Designing a minibinder against a DUF4873 domain

A protein surface that mixes oily and polar groups poses a chemical problem: a binder must cover the hydrocarbon while finding partners for the polar atoms it cuts off from water. The target here, a DUF4873 domain-containing protein from Saccharothrix sp. NRRL B-16348, has such a site. Its helical valine and leucine lie among charged and amide side chains, with loops alongside. All structures and effects on binding below come from computation, not experiment.

Target sequence: MGSYQGPAVIEVEGMSEVPVTASLTARTVGGRVDWSGAIAAVAGEDQVRLLNMRQGRLRLPGNEGEAAEFLVTGTSGPGAAGRPVGRFDIVGNGSLPPF

Starting binder, 91 residues: NNSSSEEELSIKKAVKALIEFIEELRKEFEKFGLDSYPVYRELIELLDFLKNNPINEDNWDEALRRAKRIVDKFHELKERKERRRRRNNNQ

Co-folded model of the target and the binder:
């Protein structure tokens, strides 16, 4: 099981690259690797640009491989009002963890 | 080290961007014939709130959450309507 907390960049169709902070976890269960976590835009304007995001690709600094595909699972969690600004829950979309 | 000044300017830019986003989303609701759903009123109320109230760090999170809820509902309704159209066309 691995984790990553730090800067990242996301790629969304029709949009320039967006810098984010990411908090990601990967788990190996039954020989399969799943990953999930949260991303947050750094700037308020970018937070708005991501409102319509349903999926994208995530790239981490120093990762020379392909960007990892993800799906947005929404803002589900205990009390939406208690979540950080511009934080989006994501899960890997059949891709390997980018870390 | 003008964090307070830059954050205040950043919030003003973010609010402007959010208003523009919500105005475009309003057009999408109308384009897809979804303006009769209750969430369309939520959109209008949010737009009014953003235009007529000071927005700062204390209420930005809530404004963004309201916007996200509206976006998610829009996509849900649009997908539901498109599925119905495809079923009808295939029969």
């Amino acid at each position: 099981m691995g984790s990553y907390q730090g800067p990242a960049v996301i790629e969304v169709e029709g949009m320039s690259e967006v810098p984010v902070t990411a908090s990601l976890t990967a788990r190996t269960v039954g020989g399969r690797v799943d990953w999930s976590g949260a991303i947050a835009a750094v700037a308020g304007e970018d937070q708005v640009r991501l409102l319509n995001m349903r999926q994208g690709r995530l790239r981490l600094p120093g990762n020379e491989g392909e960007a990892a595909e993800f799906l947005v699972t929404g803002t589900s969690g205990p009390g939406a009002a208690g979540r950080p600004v511009g934080r989006f829950d994501i899960v890997g979309n059949g891709s390997l963890p980018p870390f | 080290n003008n964090s307070s000044s830059e954050e205040e300017l950043s919030i003003k830019k973010a609010v402007k961007a959010l208003i523009e986003f919500i105005e475009e989303l309003r057009k999408e609701f109308e384009k897809f014939g979804l303006d009769s759903y209750p969430v369309y009123r939520e959109l209008i109320e949010l737009l009014d709130f953003l235009k007529n109230n000071p927005i700062n760090e204390d209420n930005w999170d809530e404004a963004l959450r309201r916007a996200k809820r509206i976006v998610d509902k829009f996509h849900e309704l649009k997908e539901r309507k498109e599925r119905r159209r495809r079923r009808n066309n295939n029969q």

The binder approaches with its first and third helices. From the first, Lys13 meets target Glu45, Ala14 meets target Gly44, and Ala17, Leu18 and Phe21 surround target Val48. From the third, Leu64 and Lys68 rest on target Leu51, while Trp60 and His75 hydrogen-bond to target Gln47 and Asn52, respectively. Each round makes replacements in the running best, initially this starting design, and is judged against it. Residues belong to the binder unless marked as the target's.

1. Under Ala14Gly/Asp61Glu/Arg65Phe/Asp72Glu, interaction with the target is predicted to be essentially unaffected. Gly14 and Glu61 only graze target Gly44 and Val85, respectively, and Phe65 gives up arginine's contact with target Ala80. Glu72 brushes target Thr75. A new hydrogen bond from Ser10 to the backbone of target Gly44 may offset the looser packing. The starting design stays.

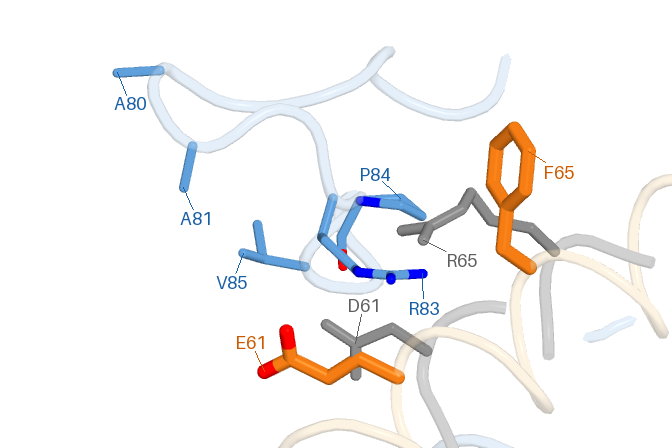
Arg65Phe and Asp61Glu near target Ala80, Arg83 and Val85, with old side chains in gray, new ones in orange and target residues in blue. In every panel, a dashed line is a polar contact in that particular model; the text counts only contacts that most of the models share.

2. Carrying Ala17Met/Lys68Gln, the binder is predicted to bind better. Ala17 reached only target Val48, whereas the long, flexible methionine also lies against target Glu45 and Arg49, whose side chains offer hydrocarbon below their charged tips. Gln68 keeps target Leu51 but lets go of target Thr75 and Phe88. Methionine's wider coverage is a plausible cause, though neither replacement is tested alone. Both are carried forward.

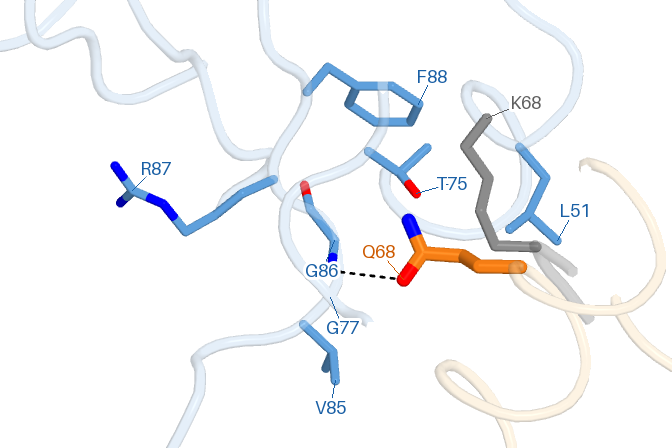
Lys68Gln with target Leu51, Thr75, Gly86 and Phe88.

3. The computed binding call for Lys13Arg/Asp61Ala/Glu62Gln is no real change. Arg13 adds a salt bridge to the existing contact with target Glu45, Ala61 still touches target Val85, and position 62 stays off the interface. Charge pairs near solvent often earn little because water already stabilizes both partners, which may apply here. None is kept.

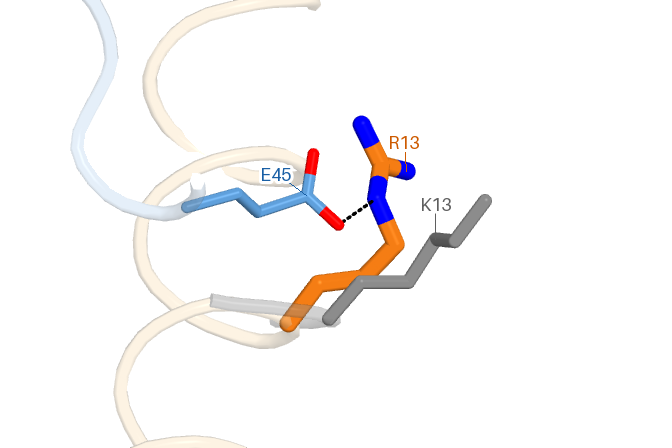
Lys13Arg beside target Glu45.

4. For Leu18Lys/Val71Asn, modelled binding is greatly weakened. No reliable bound arrangement emerges, so the new contacts cannot be read. Previously, Leu18 sat against target Val48, and Val71 skimmed target Leu51 and Asn52. Both replacements put polar groups by the oily patch, where shedding water is probably costly. The running best stands.

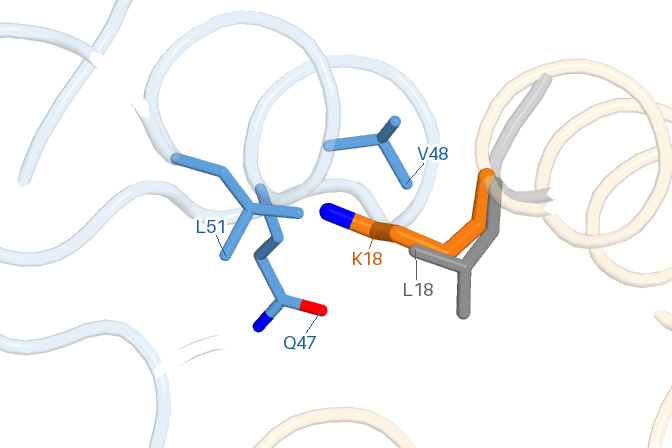
Leu18Lys, with the variant laid onto the earlier design's pose, near target Gln47, Val48 and Leu51.

5. With Glu24Gln/Leu25Lys/Leu64Ile/Asp72Glu, the predicted interaction is more favorable. Leu25 had no stable partner, but Lys25 donates a hydrogen bond to target Asn52, as His75 loses its own. Ile64 keeps target Val85 while releasing target Gln47 and Leu51. Glu72 preserves a hydrogen bond to target Thr75, and Gln24 makes no lasting contact. Gln68 now meets target Gly86 and bonds to the backbone of target Arg87. The new polar links may outweigh the lost packing. All four replacements enter the running best.

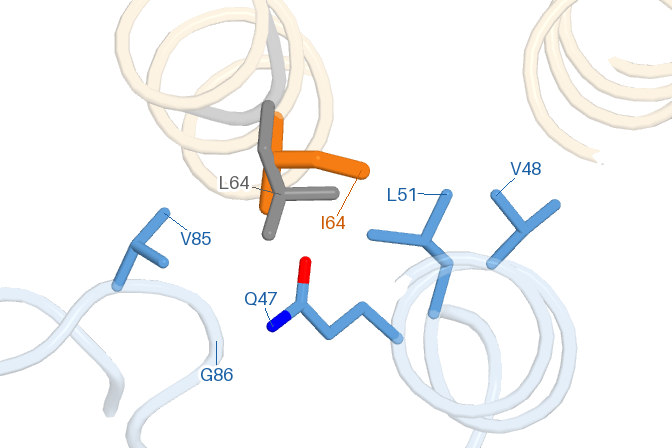
Leu64Ile among target Gln47, Val48, Leu51 and Val85.

6. Bearing Ser10Asn/Met17Asp/Ala67Val/Glu72Asn, the binder is expected to bind far more poorly. Asp17 trades methionine's broad packing for a negative charge close to target Glu45, a likely source of repulsion. Val67 still meets target Leu51, but Gln68 no longer does, possibly through crowding. Asn72 retains the bond to target Thr75, and Asn10 loses a faint contact with target Glu45. The set is dropped.

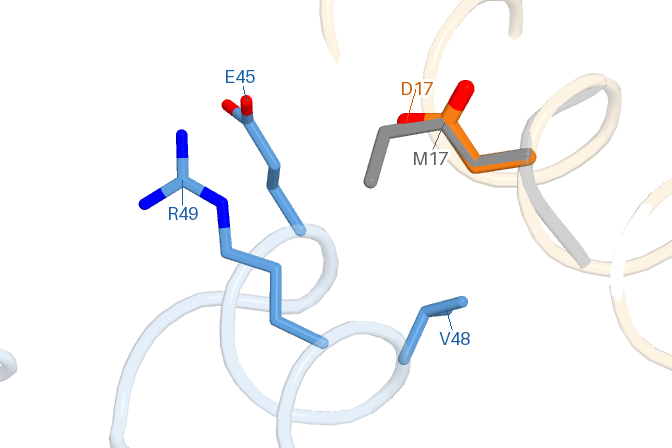
Met17Asp facing target Glu45, Val48 and Arg49.

7. The call for Ala14Tyr/Met17Arg/Glu72Gln/Glu79Arg is a large predicted loss of binding. Arg17 scarcely reaches the surface methionine covered, and Gln72 loses the bond to target Thr75. Reversing the charge at 79 removes a salt bridge with target Arg54. Tyr14 lies on target Gly44 and Glu45, while Trp60 leaves that glycine, perhaps displaced by the ring. Any of these could contribute, and none is retained.

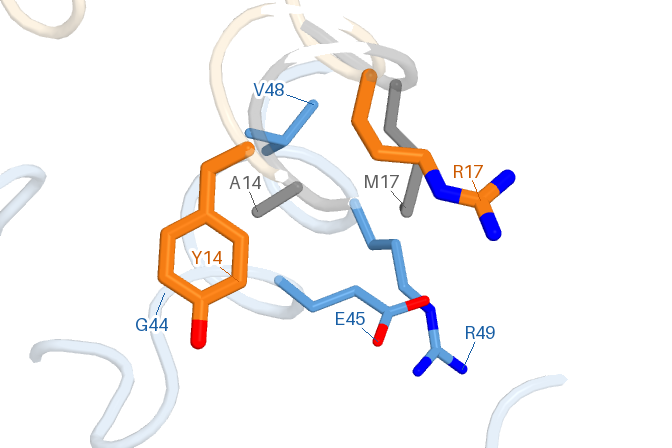
Ala14Tyr and Met17Arg against target Gly44, Glu45, Val48 and Arg49.

8. For Glu62Gln/Glu79Asp/Asn88Glu, computed binding improves. Asp79 holds the salt bridge to target Arg54 with a side chain one carbon shorter, and His75 now rests against target Asn52. Positions 62 and 88 have no persistent target contact before or after. A shorter acid may form the pair with less loss of freedom, but the contacts do not clearly explain the gain. This variant becomes the running best.

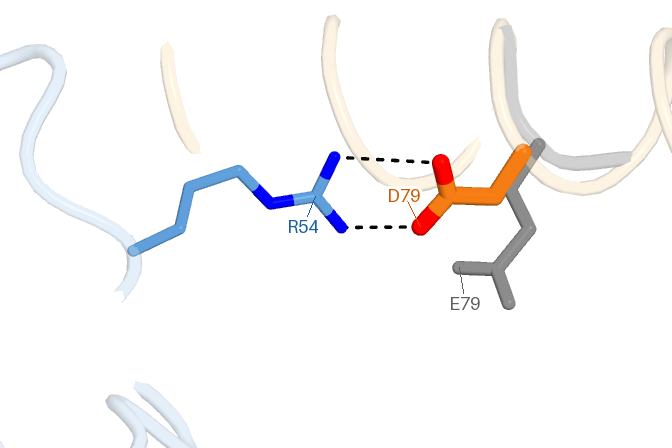
Glu79Asp beside target Arg54.

9. Under Ala14His/Arg65Ile/Gln68Trp, the modelled interaction is strongly disfavored. His14 gains a hydrogen bond to the backbone of target Glu45, Ile65 finds target Pro78, and Trp68 reaches target Phe88. However, the bond from position 68 to the backbone of target Arg87 disappears. Met17 also loses target Arg49, Trp60 loses target Gly44, and Glu72 loses a bond to target Thr75. The added bulk seems to disturb more than it supplies, and the variant is set aside.

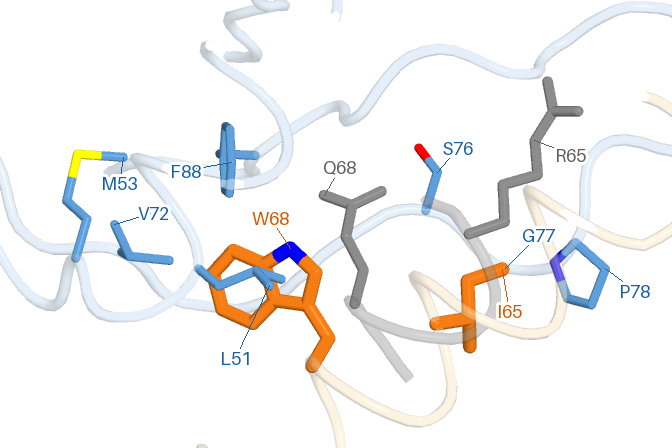
Gln68Trp and Arg65Ile near target Leu51, Pro78 and Phe88.

10. Carrying Ala14Gln/Phe21Ser/Glu72Tyr, the binder has lower predicted affinity. Gln14 touches the same residues as alanine. Ser21 is too small to cover target Leu51 and Asn52 as the phenyl ring did. Tyr72 exchanges two hydrogen bonds with target Thr75 for one to the backbone of target Thr73, plus contact with target Gly74. Lost coverage and lost bonds are both plausible causes. Nothing is carried forward.

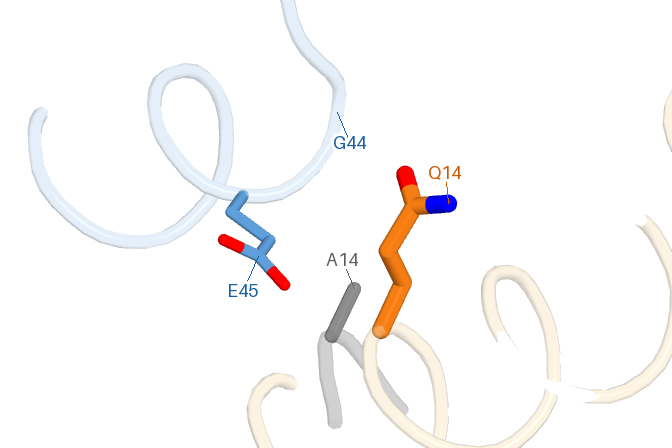
Ala14Gln next to target Gly44 and Glu45.

11. The binding call for Met17Gln/Asp61Asn/Ala67Tyr is a predicted loss. The binder docks differently: Gln17 lies on target Glu69 and Leu71, Tyr67 grazes target Val91 and Asn93, and Asn61 has left target Val85. A tyrosine may simply not fit where alanine met target Leu51, although the changed docking obscures individual effects. The running best is retained.

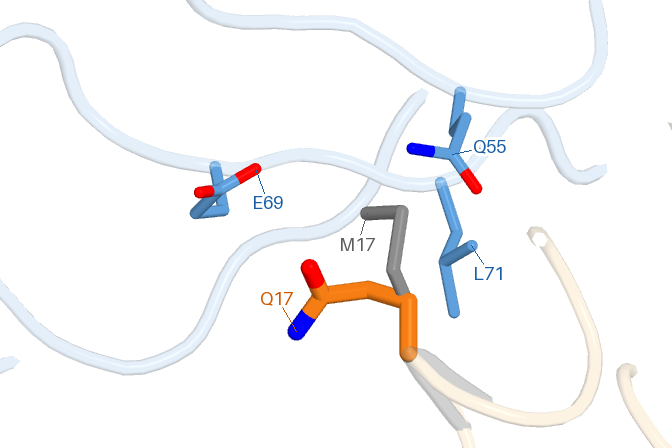
Met17Gln, with the old binder laid onto the new pose, near target Gln55, Glu69 and Leu71.

12. For Ser5Pro/Asp58Glu, expected binding is about the same. Neither position, one early in the first helix and one in a loop, engages the target in either design, which probably explains the tolerance. Ile64 slips off target Gln47, a contact it had regained, without evident cost. The replacements are not adopted.

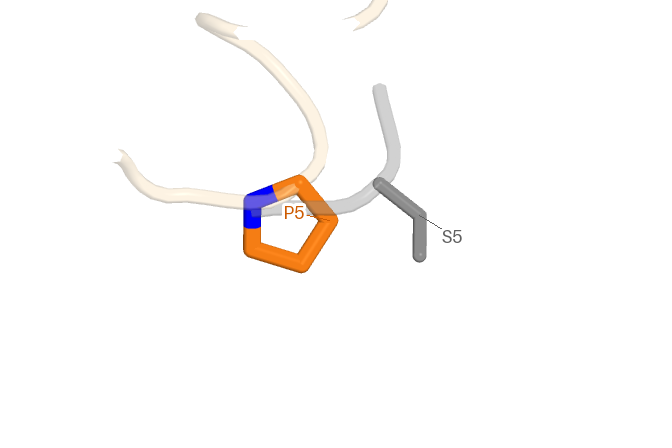
Ser5Pro, with no target residue close enough to be drawn.

13. With Ala14Pro/Met17Ala/Lys25Asn/Gln68Arg, interaction is predicted to be much less favorable. The binder shifts. Ala17 cannot reach target Arg49, Asn25 only brushes target Asn52, and Arg68 bonds to target Thr75 instead of the backbone of target Arg87. Trp60 loses its bond to target Gln47. Pro14 touches target Gly44 and Pro84, but proline lacks the amide hydrogen a helix needs and may distort this one. All four are discarded.

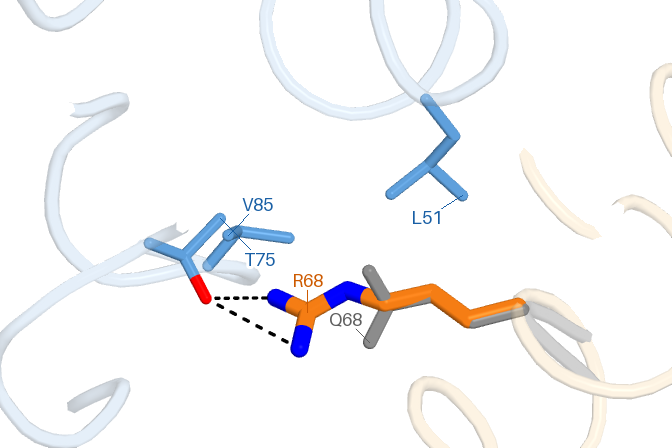
Gln68Arg, with the old binder laid onto the new pose, near target Leu51, Thr75 and Val85.

14. Bearing Phe21Arg/Lys25Asn/Gln68Tyr, the binder is impaired in modelled binding. Arg21 keeps target Leu51 and bonds to target Asn52 and the backbone of target Val48. Asn25 preserves its predecessor's hydrogen bond. Tyr68 packs broadly and bonds to the backbone of target Gln47 instead of target Arg87. These plentiful contacts do not explain the decline, though partly burying arginine's charge could. The running best holds.

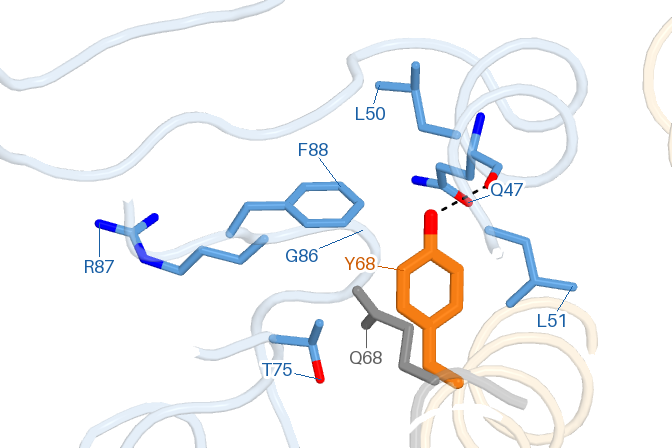
Gln68Tyr among target Gln47, Leu51, Gly86, Arg87 and Phe88.

15. The computed call for Ala14Gly/Gln68Ala is a large loss of binding. Gly14 loosens contact with target Gly44 and Glu45. Ala68 hardly reaches target Leu51 and Thr75 and cannot make glutamine's hydrogen bond. Since Ala14Gly was tolerated in round 1, suspicion falls mainly on position 68, although that earlier sequence differed elsewhere. Neither replacement is kept.

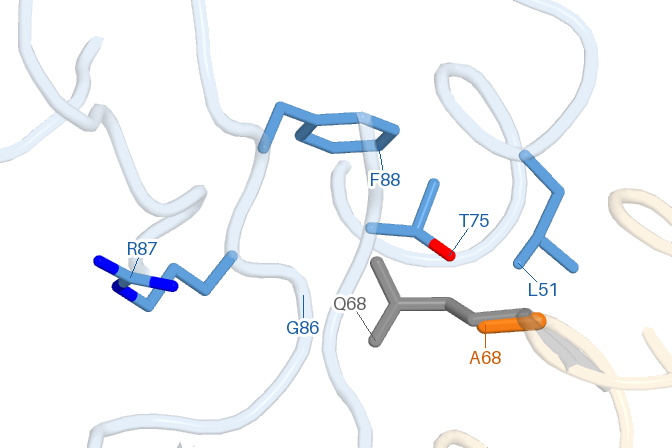
Gln68Ala with target Leu51, Thr75, Gly86 and Arg87.

16. For Leu18Val/Asp61Glu/Ala67Ile/Glu72Lys, predicted binding falls sharply. Val18 and Ile67 still meet target Val48 and Leu51, respectively, and Glu61 adds target Gly86. Lys72, however, cannot accept hydrogen bonds as glutamate did, and both links to target Thr75 vanish. His75 also leaves target Asn52. These losses may combine with a poorer fit of the branched side chains at 18 and 67. The variant is dropped.

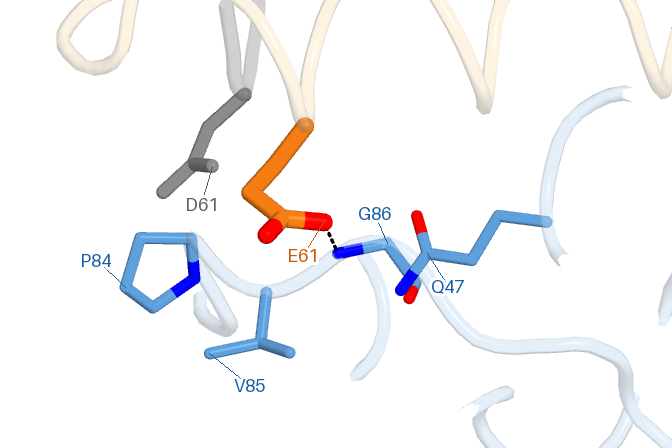
Asp61Glu near target Gln47, Pro84, Val85 and Gly86.

17. Under Lys13Gln/Leu18Phe/Ala67Glu, the expected interaction is heavily disfavored. The complex has no dependable geometry, so only the old contacts can guide interpretation. Gln13 removes a positive charge beside target Glu45, Phe18 may overfill the space by target Val48, and Glu67 would bring a charge against oily target Leu51. The running best remains.

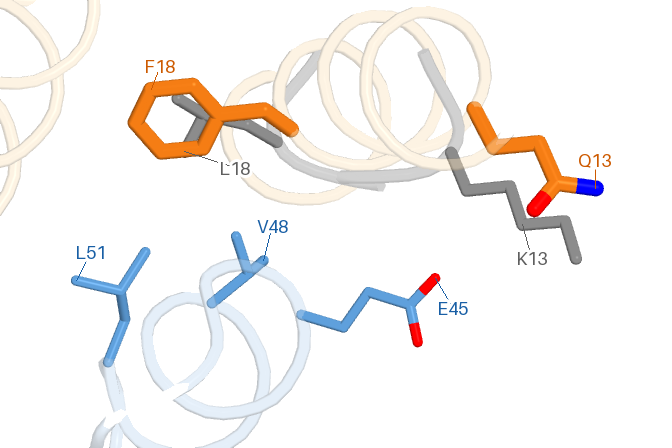
Leu18Phe and Lys13Gln, with the variant laid onto the earlier design's pose, near target Glu45, Val48 and Leu51.

18. Carrying Ala14Met/Phe21Leu/Lys25Glu, the binder is predicted to bind less well. Met14 keeps alanine's partners, but Trp60 again leaves target Gly44, suggesting crowding. Leu21 covers target Val48 and Leu51 but not Asn52. Glu25 still bonds to that asparagine, whose amide can donate as well as accept, and so does His75. Gln68 loses target Thr75. The bonds apparently cannot compensate for the altered packing, and the set is not adopted.

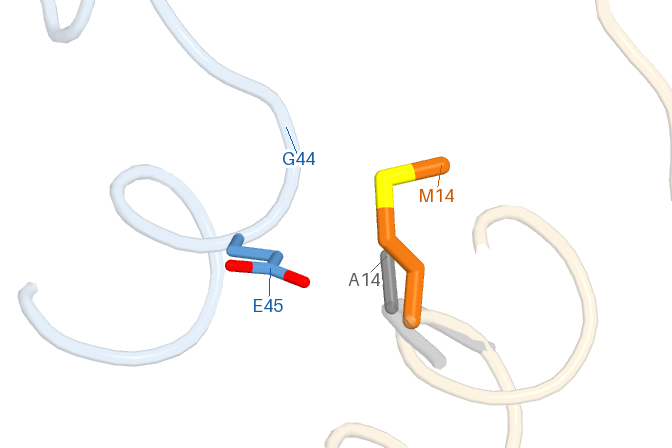
Ala14Met against target Gly44 and Glu45.

19. The modelled binding call for Lys13Arg/Phe21Tyr is a loss. Arg13 again forms a salt bridge with target Glu45. Tyr21 stays on target Leu51 but leaves target Asn52, while Ile64 and His75 pick up contacts nearby. Lys13Arg was part of a neutral set in round 3, so the added hydroxyl at 21 is the likelier cause. Neither is kept.

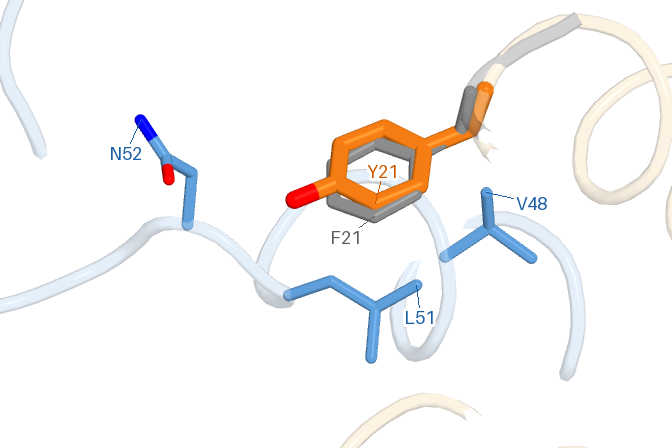
Phe21Tyr beside target Val48, Leu51 and Asn52.

The best design overall comes from round 8 and carries Ala17Met/Glu24Gln/Leu25Lys/Glu62Gln/Leu64Ile/Lys68Gln/Asp72Glu/Glu79Asp/Asn88Glu. It is predicted to bind far better than the start, with a confidently modelled interface.

Final binder: NNSSSEEELSIKKAVKMLIEFIEQKRKEFEKFGLDSYPVYRELIELLDFLKNNPINEDNWDQAIRRAQRIVEKFHELKDRKERRRRRENNQ

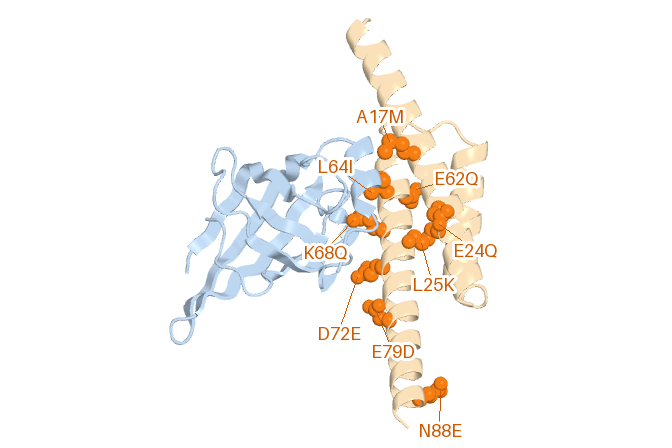
The whole final complex, with the target in pale blue, the binder in pale orange and the side chains that differ from the start as orange spheres.

What does this target want? Because replacements always came in groups, the preferences at single positions are inferences. The predictions favor a closely fitted nonpolar cover over target Val48 and Leu51: methionine at 17, leucine at 18, phenylalanine at 21, and compact alanine and valine at 67 and 71. Trp60 and Ile64 extend it toward target Gln47 and Val85, while position 14 does best staying small against target Gly44.

Around this cover, the predictions favor polar side chains with the right reach: Lys25 for target Asn52, Gln68 for the backbone of target Arg87, Glu72 for target Thr75, and an acid at 79 for target Arg54, with His75 packed alongside. They disfavor charges on the oily patch, an acid at 17 near target Glu45, positive residues at 72 or 79, bulk at 14 or 67, and either rings or alanine at 68. An extra hydrogen bond or salt bridge is no guarantee of better predicted binding, particularly when it comes at the expense of packing.